Biochemist: The target is an antibiotic biosynthesis monooxygenase from Alphaproteobacteria, possibly just one domain of it: MALLHTAHLRVREEAIEPFRVRLLRHAATSLEREEGCHRFDFSQERSDPTLFLLIEVYADDEALRIHRESAHYLAFRADVQDWVVERHWWFWNDCAPAPQNASGDGVSKEHSGSRIGS

The starting binder is a nanobody, numbered sequentially along its chain rather than by an antibody scheme: DVQLQASGGGSVQAGGSLRLSCVASQNISSFDLMGWYRQVPGSQRERVALIFETVTNYAGSVEGRFTISRDNAKNSIYLQMNNLKPEDSAVYYCRADGTRYYWGQGTQVTVSS

In silico complex, binder last:
């Protein structure tokens, strides 16, 4: 079952352009090297260029595991580590009935790398 | 707030070994990326080693000599440093990334020739 992953990444103001360039390369690398990475898009918030939205679609749980365990993923995380100041991410099931190519929203649960509670 | 306490630094002769430890005040399963950085006075901090789940990344200058590991039960990460060289002398800092990013206090490593 296809997996939709979305994330919000906030970067330092001085890092907007270098982060955008690096993220573009990471998106291209993921699509090129991972058979199971079906979509990797990103956008900036209209009023706040420090905030990026990532939209990723994987063929299944195994495709997501391959992405997260890849050397290029860790290289990306390492390269942007000092630019990113806050990160939130979510995993979504496809809706039923799904739009074509699993680009729609589903039921979500916030996952910030781990539950950061009170 | 999360606190990270680094320890295990000290003085050693070139060719020697040290093991650094970093203990978090919270369960480290809340962090997906952790690692070690080092800094020499007057220079920028440089990445030494990172760990994300089972995947590791090392600076080229330490690859093959240093090993990062993670022990969730002990709430810790470690850096095993073998075949130390004088250029490895620095203050070593641990870092943890989750929703927010945290730095530990440094631990000094001094390698004499």
């Amino acid at each position: 079952m296809a997996l939709l992953h979305t994330a919000h990444l906030r970067v330092r103001e001085e890092a907007i352009e270098p982060f955008r360039v690096r993220l573009l390369r990471h998106a291209a690398t993921s699509l090129e090297r991972e058979e199971g990475c079906h979509r990797f898009d990103f956008s900036q918030e209209r009023s706040d260029p420090t905030l990026f939205l990532l939209i990723e679609v994987y063929a299944d749980d195994e495709a997501l595991r391959i992405h997260r365990e890849s050397a290029h993923y860790l290289a990306f995380r390492a390269d942007v580590q000092d630019w990113v100041v806050e990160r939130h991410w979510w995993f979504w099931n496809d809706c039923a009935p799904a739009p074509q190519n699993a680009s729609g929203d589903g039921v979500s649960k916030e996952h910030s790398g781990s539950r950061i509670g009170s | 707030d999360v606190q990270l306490q680094a320890s295990g630094g000290g003085s050693v002769q070139a060719g020697g070994s040290l093991r650094l430890s970093c203990v978090a005040s919270q369960n480290i399963s809340s962090f997906d990326l952790m690692g070690w950085y080092r800094q020499v006075p007057g220079s920028q901090r440089e990445r030494v080693a990172l760990i994300f789940e089972t995947v590791t990344n090392y600076a080229g200058s330490v690859e093959g000599r240093f090993t990062i590991s993670r022990d969730n039960a002990k709430n810790s990460i470690y850096l095993q440093m073998n075949n130390l060289k004088p250029e490895d002398s620095a203050v070593y800092y641990c870092r943890a990334d989750g929703t927010r990013y945290y730095w530990g206090q440094g631990t000094q490593v001094t390698v004499s020739s």

Where does it sit?

Structural biologist: On a helical stretch of the target, R68 to D82, and the loop and strand that follow, through W89. The binder's CDR2 lies against R68, E69 and L74, its CDR1 meets R77, R87 and W89, and its CDR3 runs from Q81 to H88. Every structure and binding verdict here is a computed prediction, not a measurement.

Biochemist: Each round mutates the parent sequence, meaning the best binder so far. Is V55K with G98L predicted to bind less well than that parent?

Structural biologist: Yes, less well. In the parent, V55 of CDR2 rests against target E69, and G98 of CDR3 grazes target R87 and W89. The variant has no reliable pose, so neither larger side chain can be singled out.

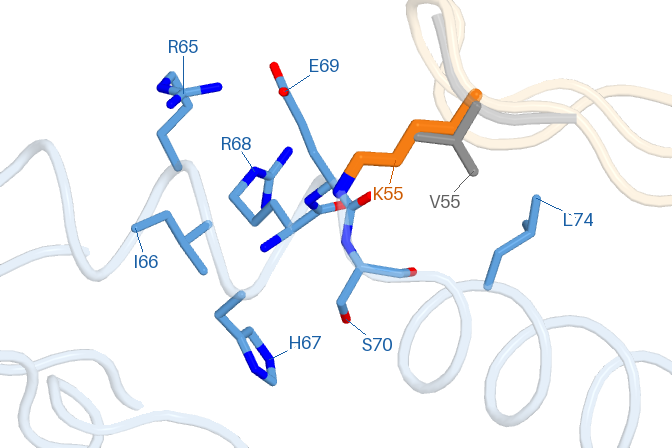
V55K near target R68, E69 and L74, laid onto the parent's pose, with the old side chain gray, the new one orange and target residues blue. Throughout, dashed lines are the polar contacts of just the one model drawn; the text goes by what most predictions agree on, which may be fewer bonds.

Biochemist: What is the verdict on F52E?

Structural biologist: Detrimental, by prediction. This CDR2 ring packs against target R68. Glutamate could in principle pair with arginine, but no clear binding mode emerges, suggesting that nonpolar surface serves better here.

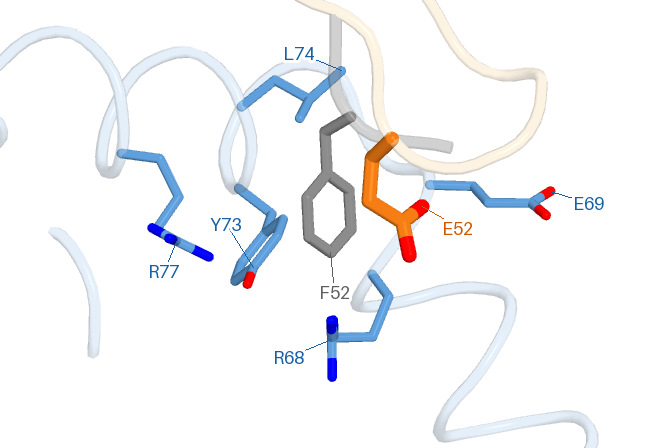
F52E with target R68, E69 and Y73.

Biochemist: Does V55Y gain or lose affinity?

Structural biologist: It is predicted to lose affinity. Valine's contact with target E69 gives way to an uncertain placement, perhaps because the ring needs too much room.

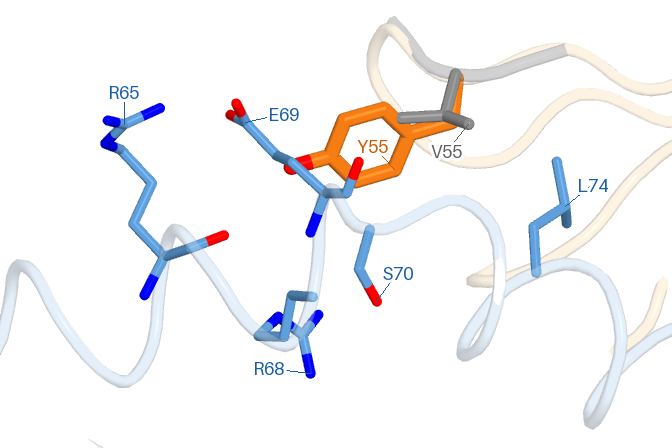
V55Y, laid onto the parent's pose, near target E69 and L74.

Biochemist: How does predicted affinity change with D32Q?

Structural biologist: It falls. D32, in CDR1, forms salt bridges with target R77 and R87 and lies against W89. The glutamine variant cannot be placed reliably, plausibly because a neutral amide no longer offsets those arginines.

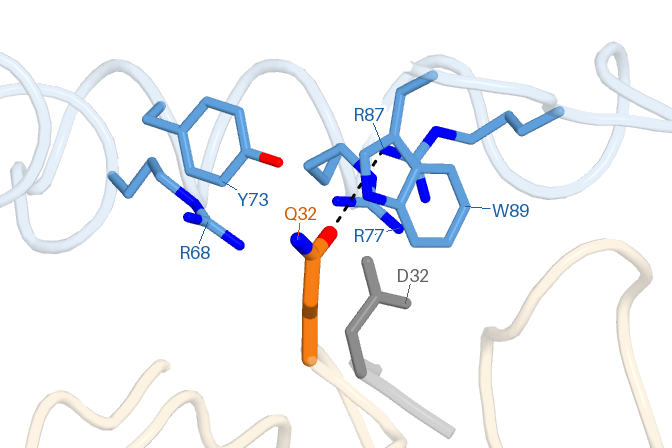
D32Q with target R77, R87 and W89.

Biochemist: Is the interaction likely to be reinforced by D32W with T56M?

Structural biologist: No, it is predicted to be undermined, and the pose is unresolved. The binder again gives up the acid facing the arginines, while T56 in CDR2 has no lasting contact to lose. That points toward position 32, without clearing the methionine.

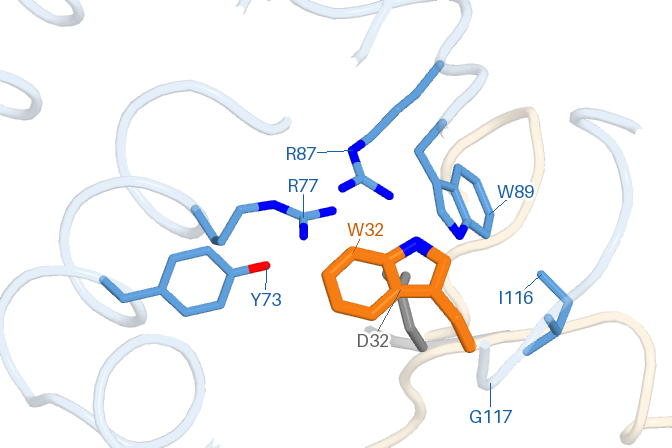
D32W with target R77, R87 and W89.

Biochemist: Does F52Y bind less well than the parent?

Structural biologist: No, about as well in the prediction. Tyrosine keeps a ring like the one that meets target R68, though the pose is too uncertain to show whether that contact survives.

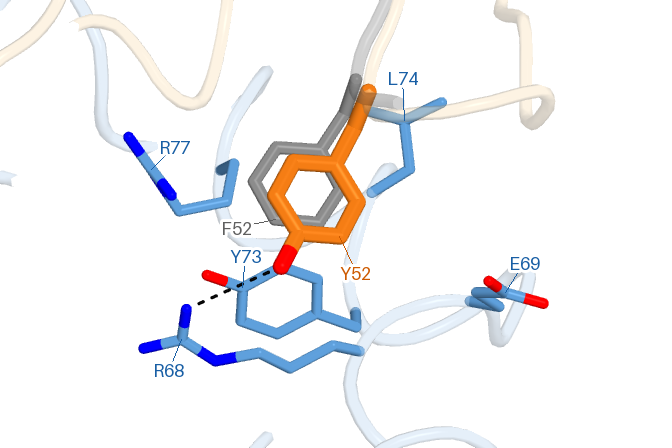
F52Y with target R68, E69 and Y73.

Biochemist: And the verdict on S30Y?

Structural biologist: Predicted to be neutral. Neither serine nor tyrosine at this CDR1 position keeps hold of the target, so the parent stays.

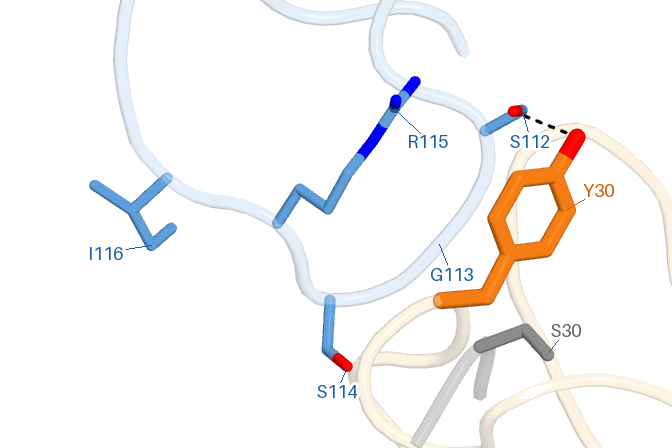
S30Y with target S114, R115 and I116.

Biochemist: Is affinity gained or lost with N57D and R95V together?

Structural biologist: Lost, according to the model, along with any dependable pose. N57 in CDR2 packs on target L74, an unwelcoming neighbour for a charge. R95 in CDR3 hydrogen-bonds to the backbone of target Q81 and pairs with D82, which valine's side chain cannot do. Either mutation could be responsible.

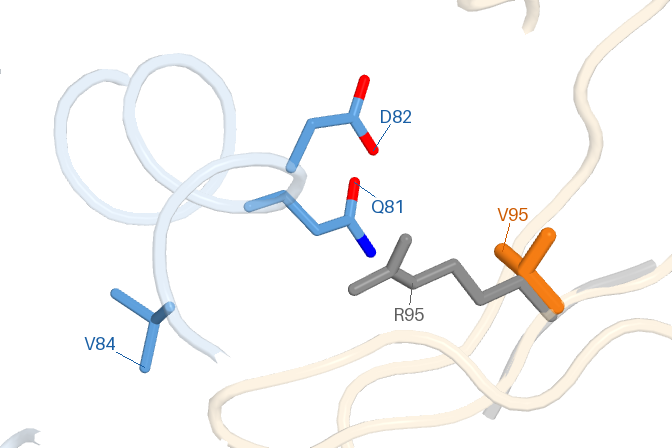
R95V, laid onto the parent's pose, with target Q81, D82 and V84.

Biochemist: What happens to predicted affinity with L50Q?

Structural biologist: It holds roughly steady. L50 in CDR2 only brushes target A78, so there may be little to lose, although the variant's placement is doubtful. The starting sequence remains the parent.

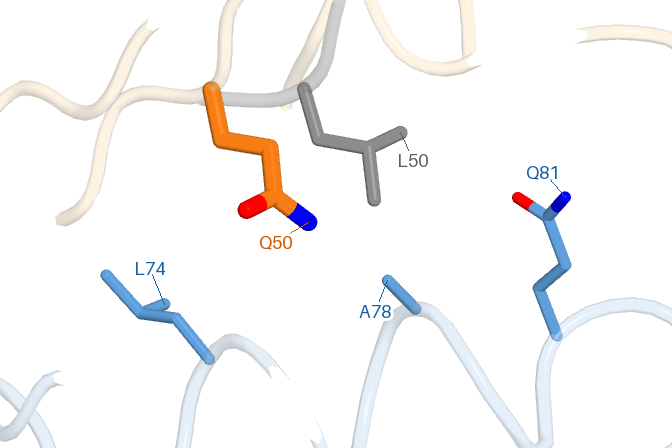
L50Q with target L74, A78 and Q81.

Biochemist: Is Y101P likely to reinforce the interaction?

Structural biologist: Yes, the predicted gain is large, and this becomes the parent sequence. The CDR3 tyrosine packs on target V84, whereas proline scarcely reaches V85. Elsewhere, binder S30 now hydrogen-bonds to target R68 and binder F31 packs against it, while D32 loses its salt bridges to R77 and R87. Proline's own contact cannot explain the gain; removing the large ring may let the binder settle differently.

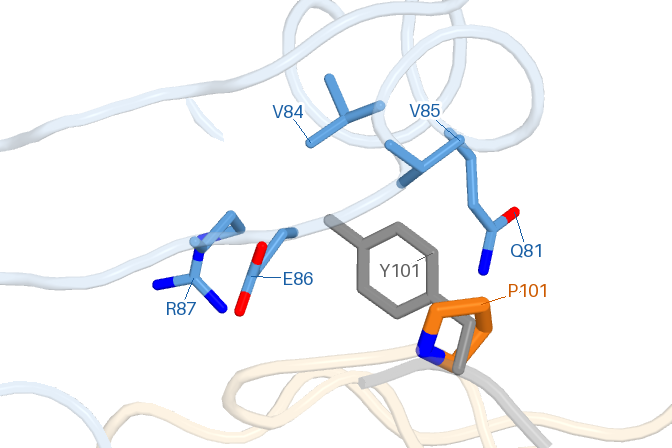
Y101P with target V84, V85 and E86.

Biochemist: Does S29Y with D97N bind less well than this new parent?

Structural biologist: Yes, far less well in the prediction. Position 29 in CDR1 has no stable contact either way. D97 in CDR3 hydrogen-bonds to target Q81 and, through its backbone, to R87, whereas asparagine only skims R77 and Q81. Binder S30 and F31 also let go of target R68, although D32 recovers its salt bridges. Losing the aspartate is a plausible cause, but it is not isolated.

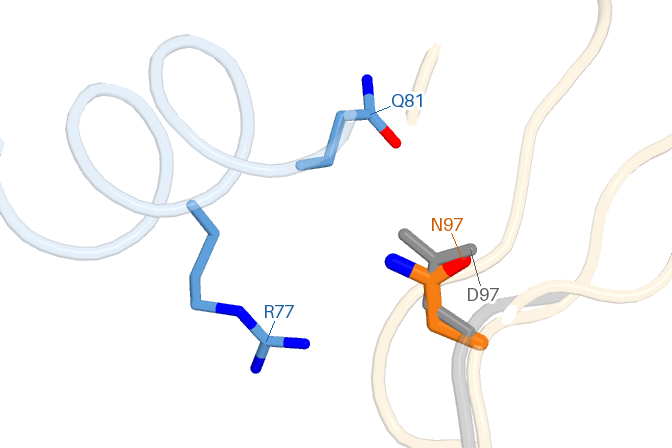
D97N with target R77 and Q81.

Biochemist: What is the verdict on G98L alone?

Structural biologist: Neutral, as computed, so it is not kept. The backbone hydrogen bonds from binder G98 and D97 to target R87 disappear, and leucine just grazes R87 and R115. New packing of D97 on target Q81 may compensate.

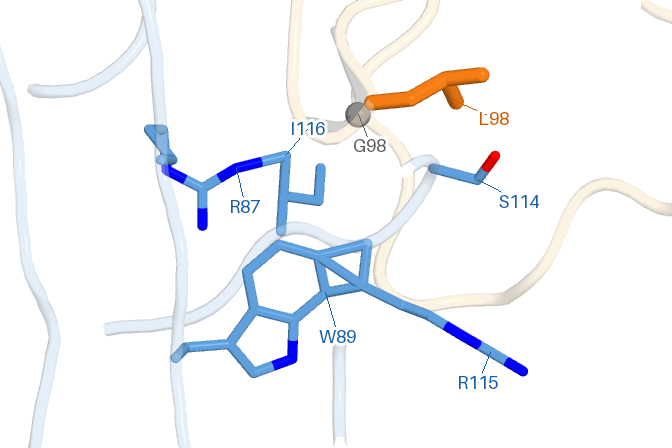
G98L with target R87, W89 and R115.

Biochemist: Does T56I with D97K gain or lose affinity?

Structural biologist: It suffers a large predicted loss and has no trustworthy pose. Binder T56 hardly reaches target L74, while lysine removes the acid that bonds to target Q81 and brings positive charge near R77. I suspect the charge reversal, though the mutations come as a pair.

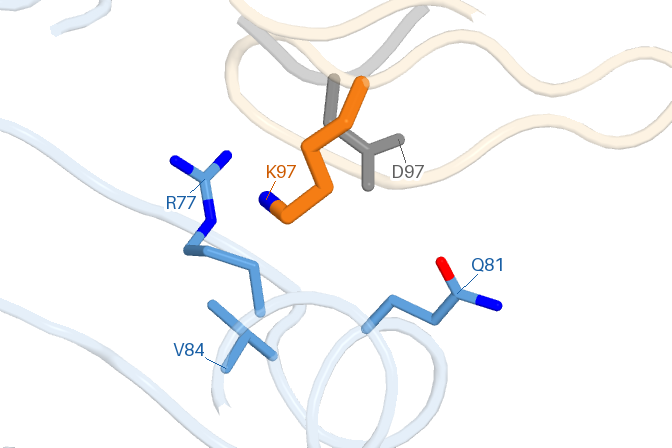
D97K with target R77, Q81 and V84.

Biochemist: How does predicted affinity respond to S29H?

Structural biologist: It drops, although neither residue steadily touches the target. Neighbouring S30 and F31 release target R68, despite new salt bridges from binder D32 to target R77 and binder E53 to target R115. The effect looks indirect, perhaps through the shape of CDR1.

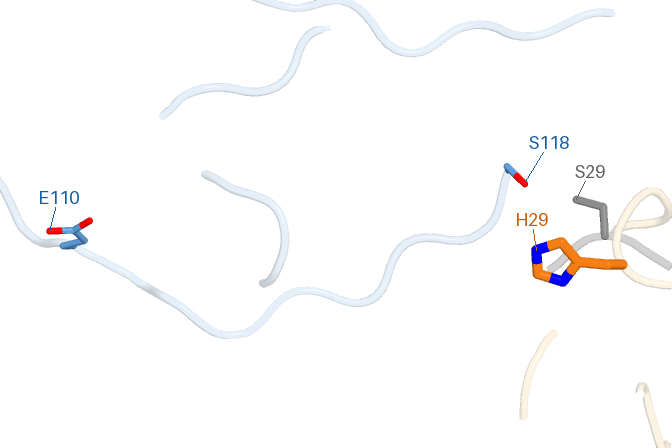
S29H with target E110 and S118.

Biochemist: Is the interaction likely to be reinforced by F52L with V55T?

Structural biologist: Yes, it is predicted to strengthen, and both join P101 in the parent sequence. Phenylalanine packs on target R68 and Y73, while leucine nestles among E69, Y73 and L74. Valine merely rests on target E69 and L74; threonine, similar in size but carrying a hydroxyl, hydrogen-bonds to E69's side chain and backbone. The backbone of binder E53 bonds to E69 too, and D32 regains target R77 and R87 as S30 and F31 leave R68. The two mutations share the credit.

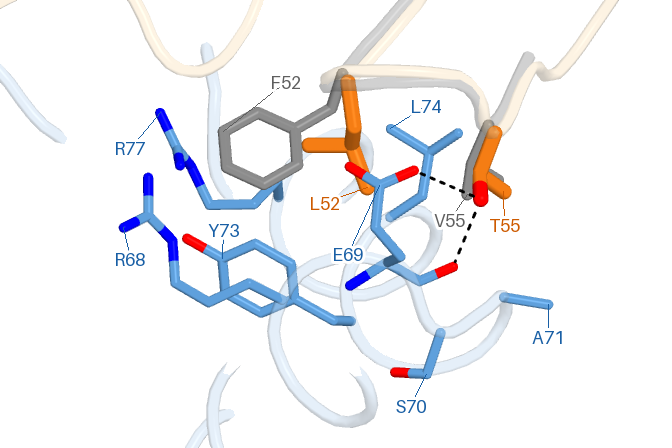
F52L and V55T with target E69, Y73 and L74.

Biochemist: Does E53N bind less well than that parent?

Structural biologist: Yes, it is modelled as weaker. The backbone of E53 bonds to target E69, but asparagine only brushes R68. Binder T54 and T55 lose their backbone bonds to E69 as well, and L52 its packing there. Some packing appears elsewhere, but apparently too little to repay loosening CDR2.

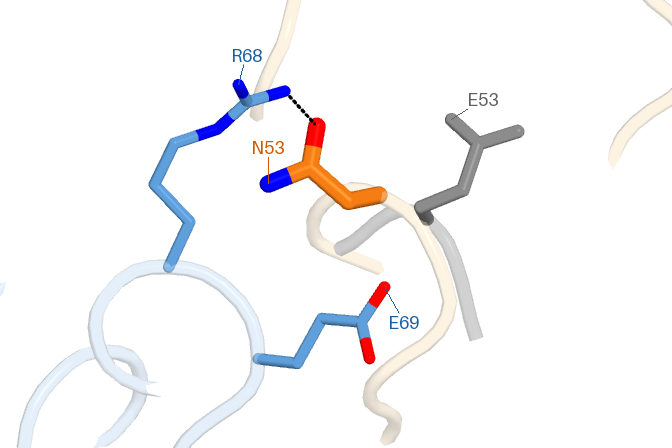
E53N with target R68 and E69.

Biochemist: What is the verdict on P101H?

Structural biologist: Beneficial in the prediction, so it enters the parent sequence. Proline grazes target V85 and histidine grazes V84, while binder D32 gains packing on target W89. These small changes don't really explain the gain, but they show that proline itself is not required.

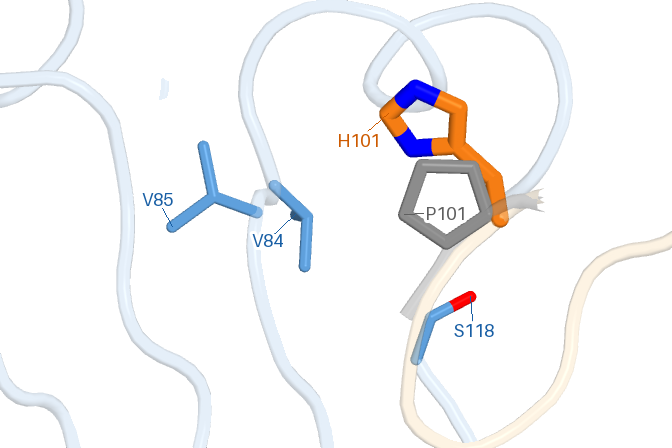
P101H with target V84 and V85.

Biochemist: Does G98T gain or lose affinity?

Structural biologist: It loses predicted affinity. Glycine's backbone bond to target R87 gives way to glancing contact with R87 and W89. Binder D32 loses its salt bridges to target R68, R77 and R87, and binder E53 pairs with R68 but comes close to the like-charged E69. Since leucine is tolerated in an earlier parent, size alone is an unlikely cause; branching beside the backbone or the changed background may matter.

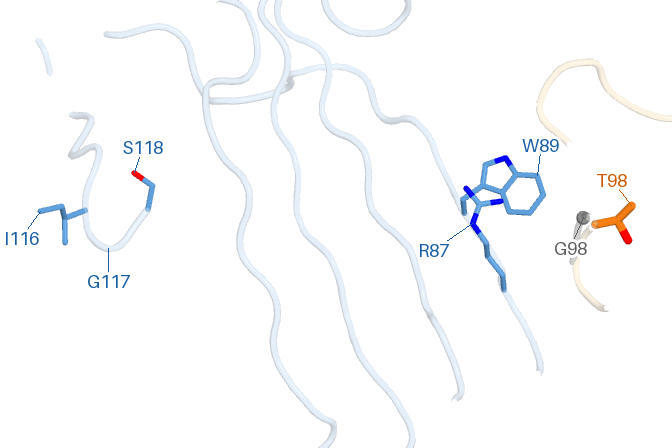
G98T with target R87 and W89.

Biochemist: How does predicted affinity change with L52I and D97A?

Structural biologist: It falls sharply, leaving no credible pose. Isoleucine reshapes the side chain that fits against target E69, Y73 and L74, and alanine cannot keep the side-chain hydrogen bond to target Q81. Their effects cannot be separated.

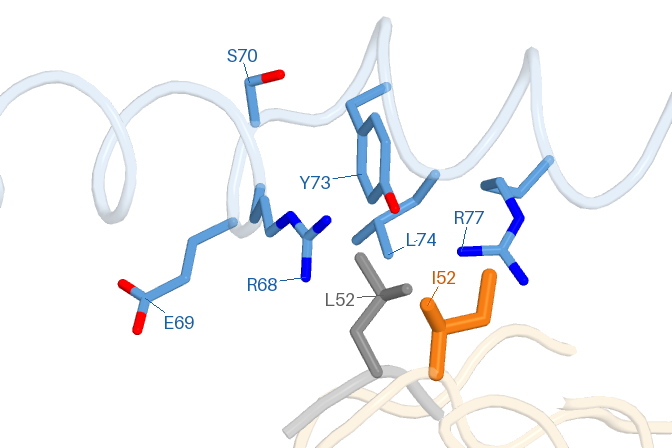
L52I with target E69, Y73 and L74.

Biochemist: Which design comes out best overall?

Structural biologist: The one carrying F52L, V55T and Y101H, predicted to bind far better than the start and with a confidently modelled interface: DVQLQASGGGSVQAGGSLRLSCVASQNISSFDLMGWYRQVPGSQRERVALILETTTNYAGSVEGRFTISRDNAKNSIYLQMNNLKPEDSAVYYCRADGTRHYWGQGTQVTVSS

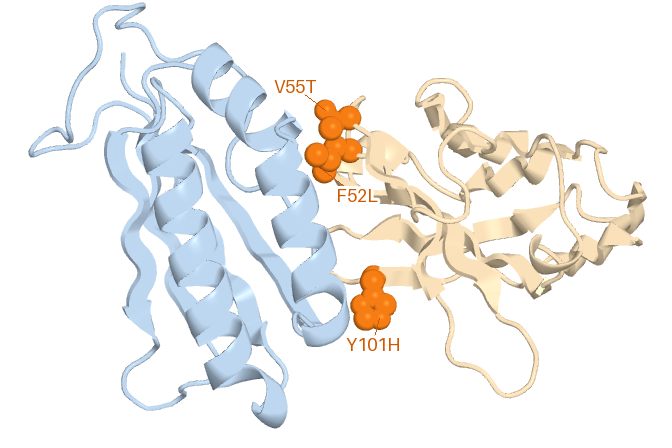
The final complex, with the target pale blue, the binder pale orange and the side chains that differ from the start as orange spheres.

Biochemist: So what does this target want from a binder?

Structural biologist: The predictions favor a CDR2 that grips target E69, using the backbone of binder residues 53 to 55 and threonines at 54 and 55. Beside it, leucine at 52 covers target Y73 and L74, and L50 meets L74 and A78. They favor aspartate at binder 32 facing target R68, R77 and R87, although the proline variant improves without the R77 and R87 bridges.

Target Q81 takes hydrogen bonds from binder Y37, R95 and D97, and R95 also pairs with target D82. Along the strand, binder G98 and T99 bond through their backbones to target R87, and binder R100 pairs with target E86. At binder 101, histidine or proline is preferred to tyrosine, despite making little contact.

The predictions argue against removing the acid at 32, and against glutamate at 52, tyrosine at 55, asparagine at 53, threonine at 98 or histidine at 29. They also favor keeping D97: every variant replacing it fares far worse, though each carries a second mutation.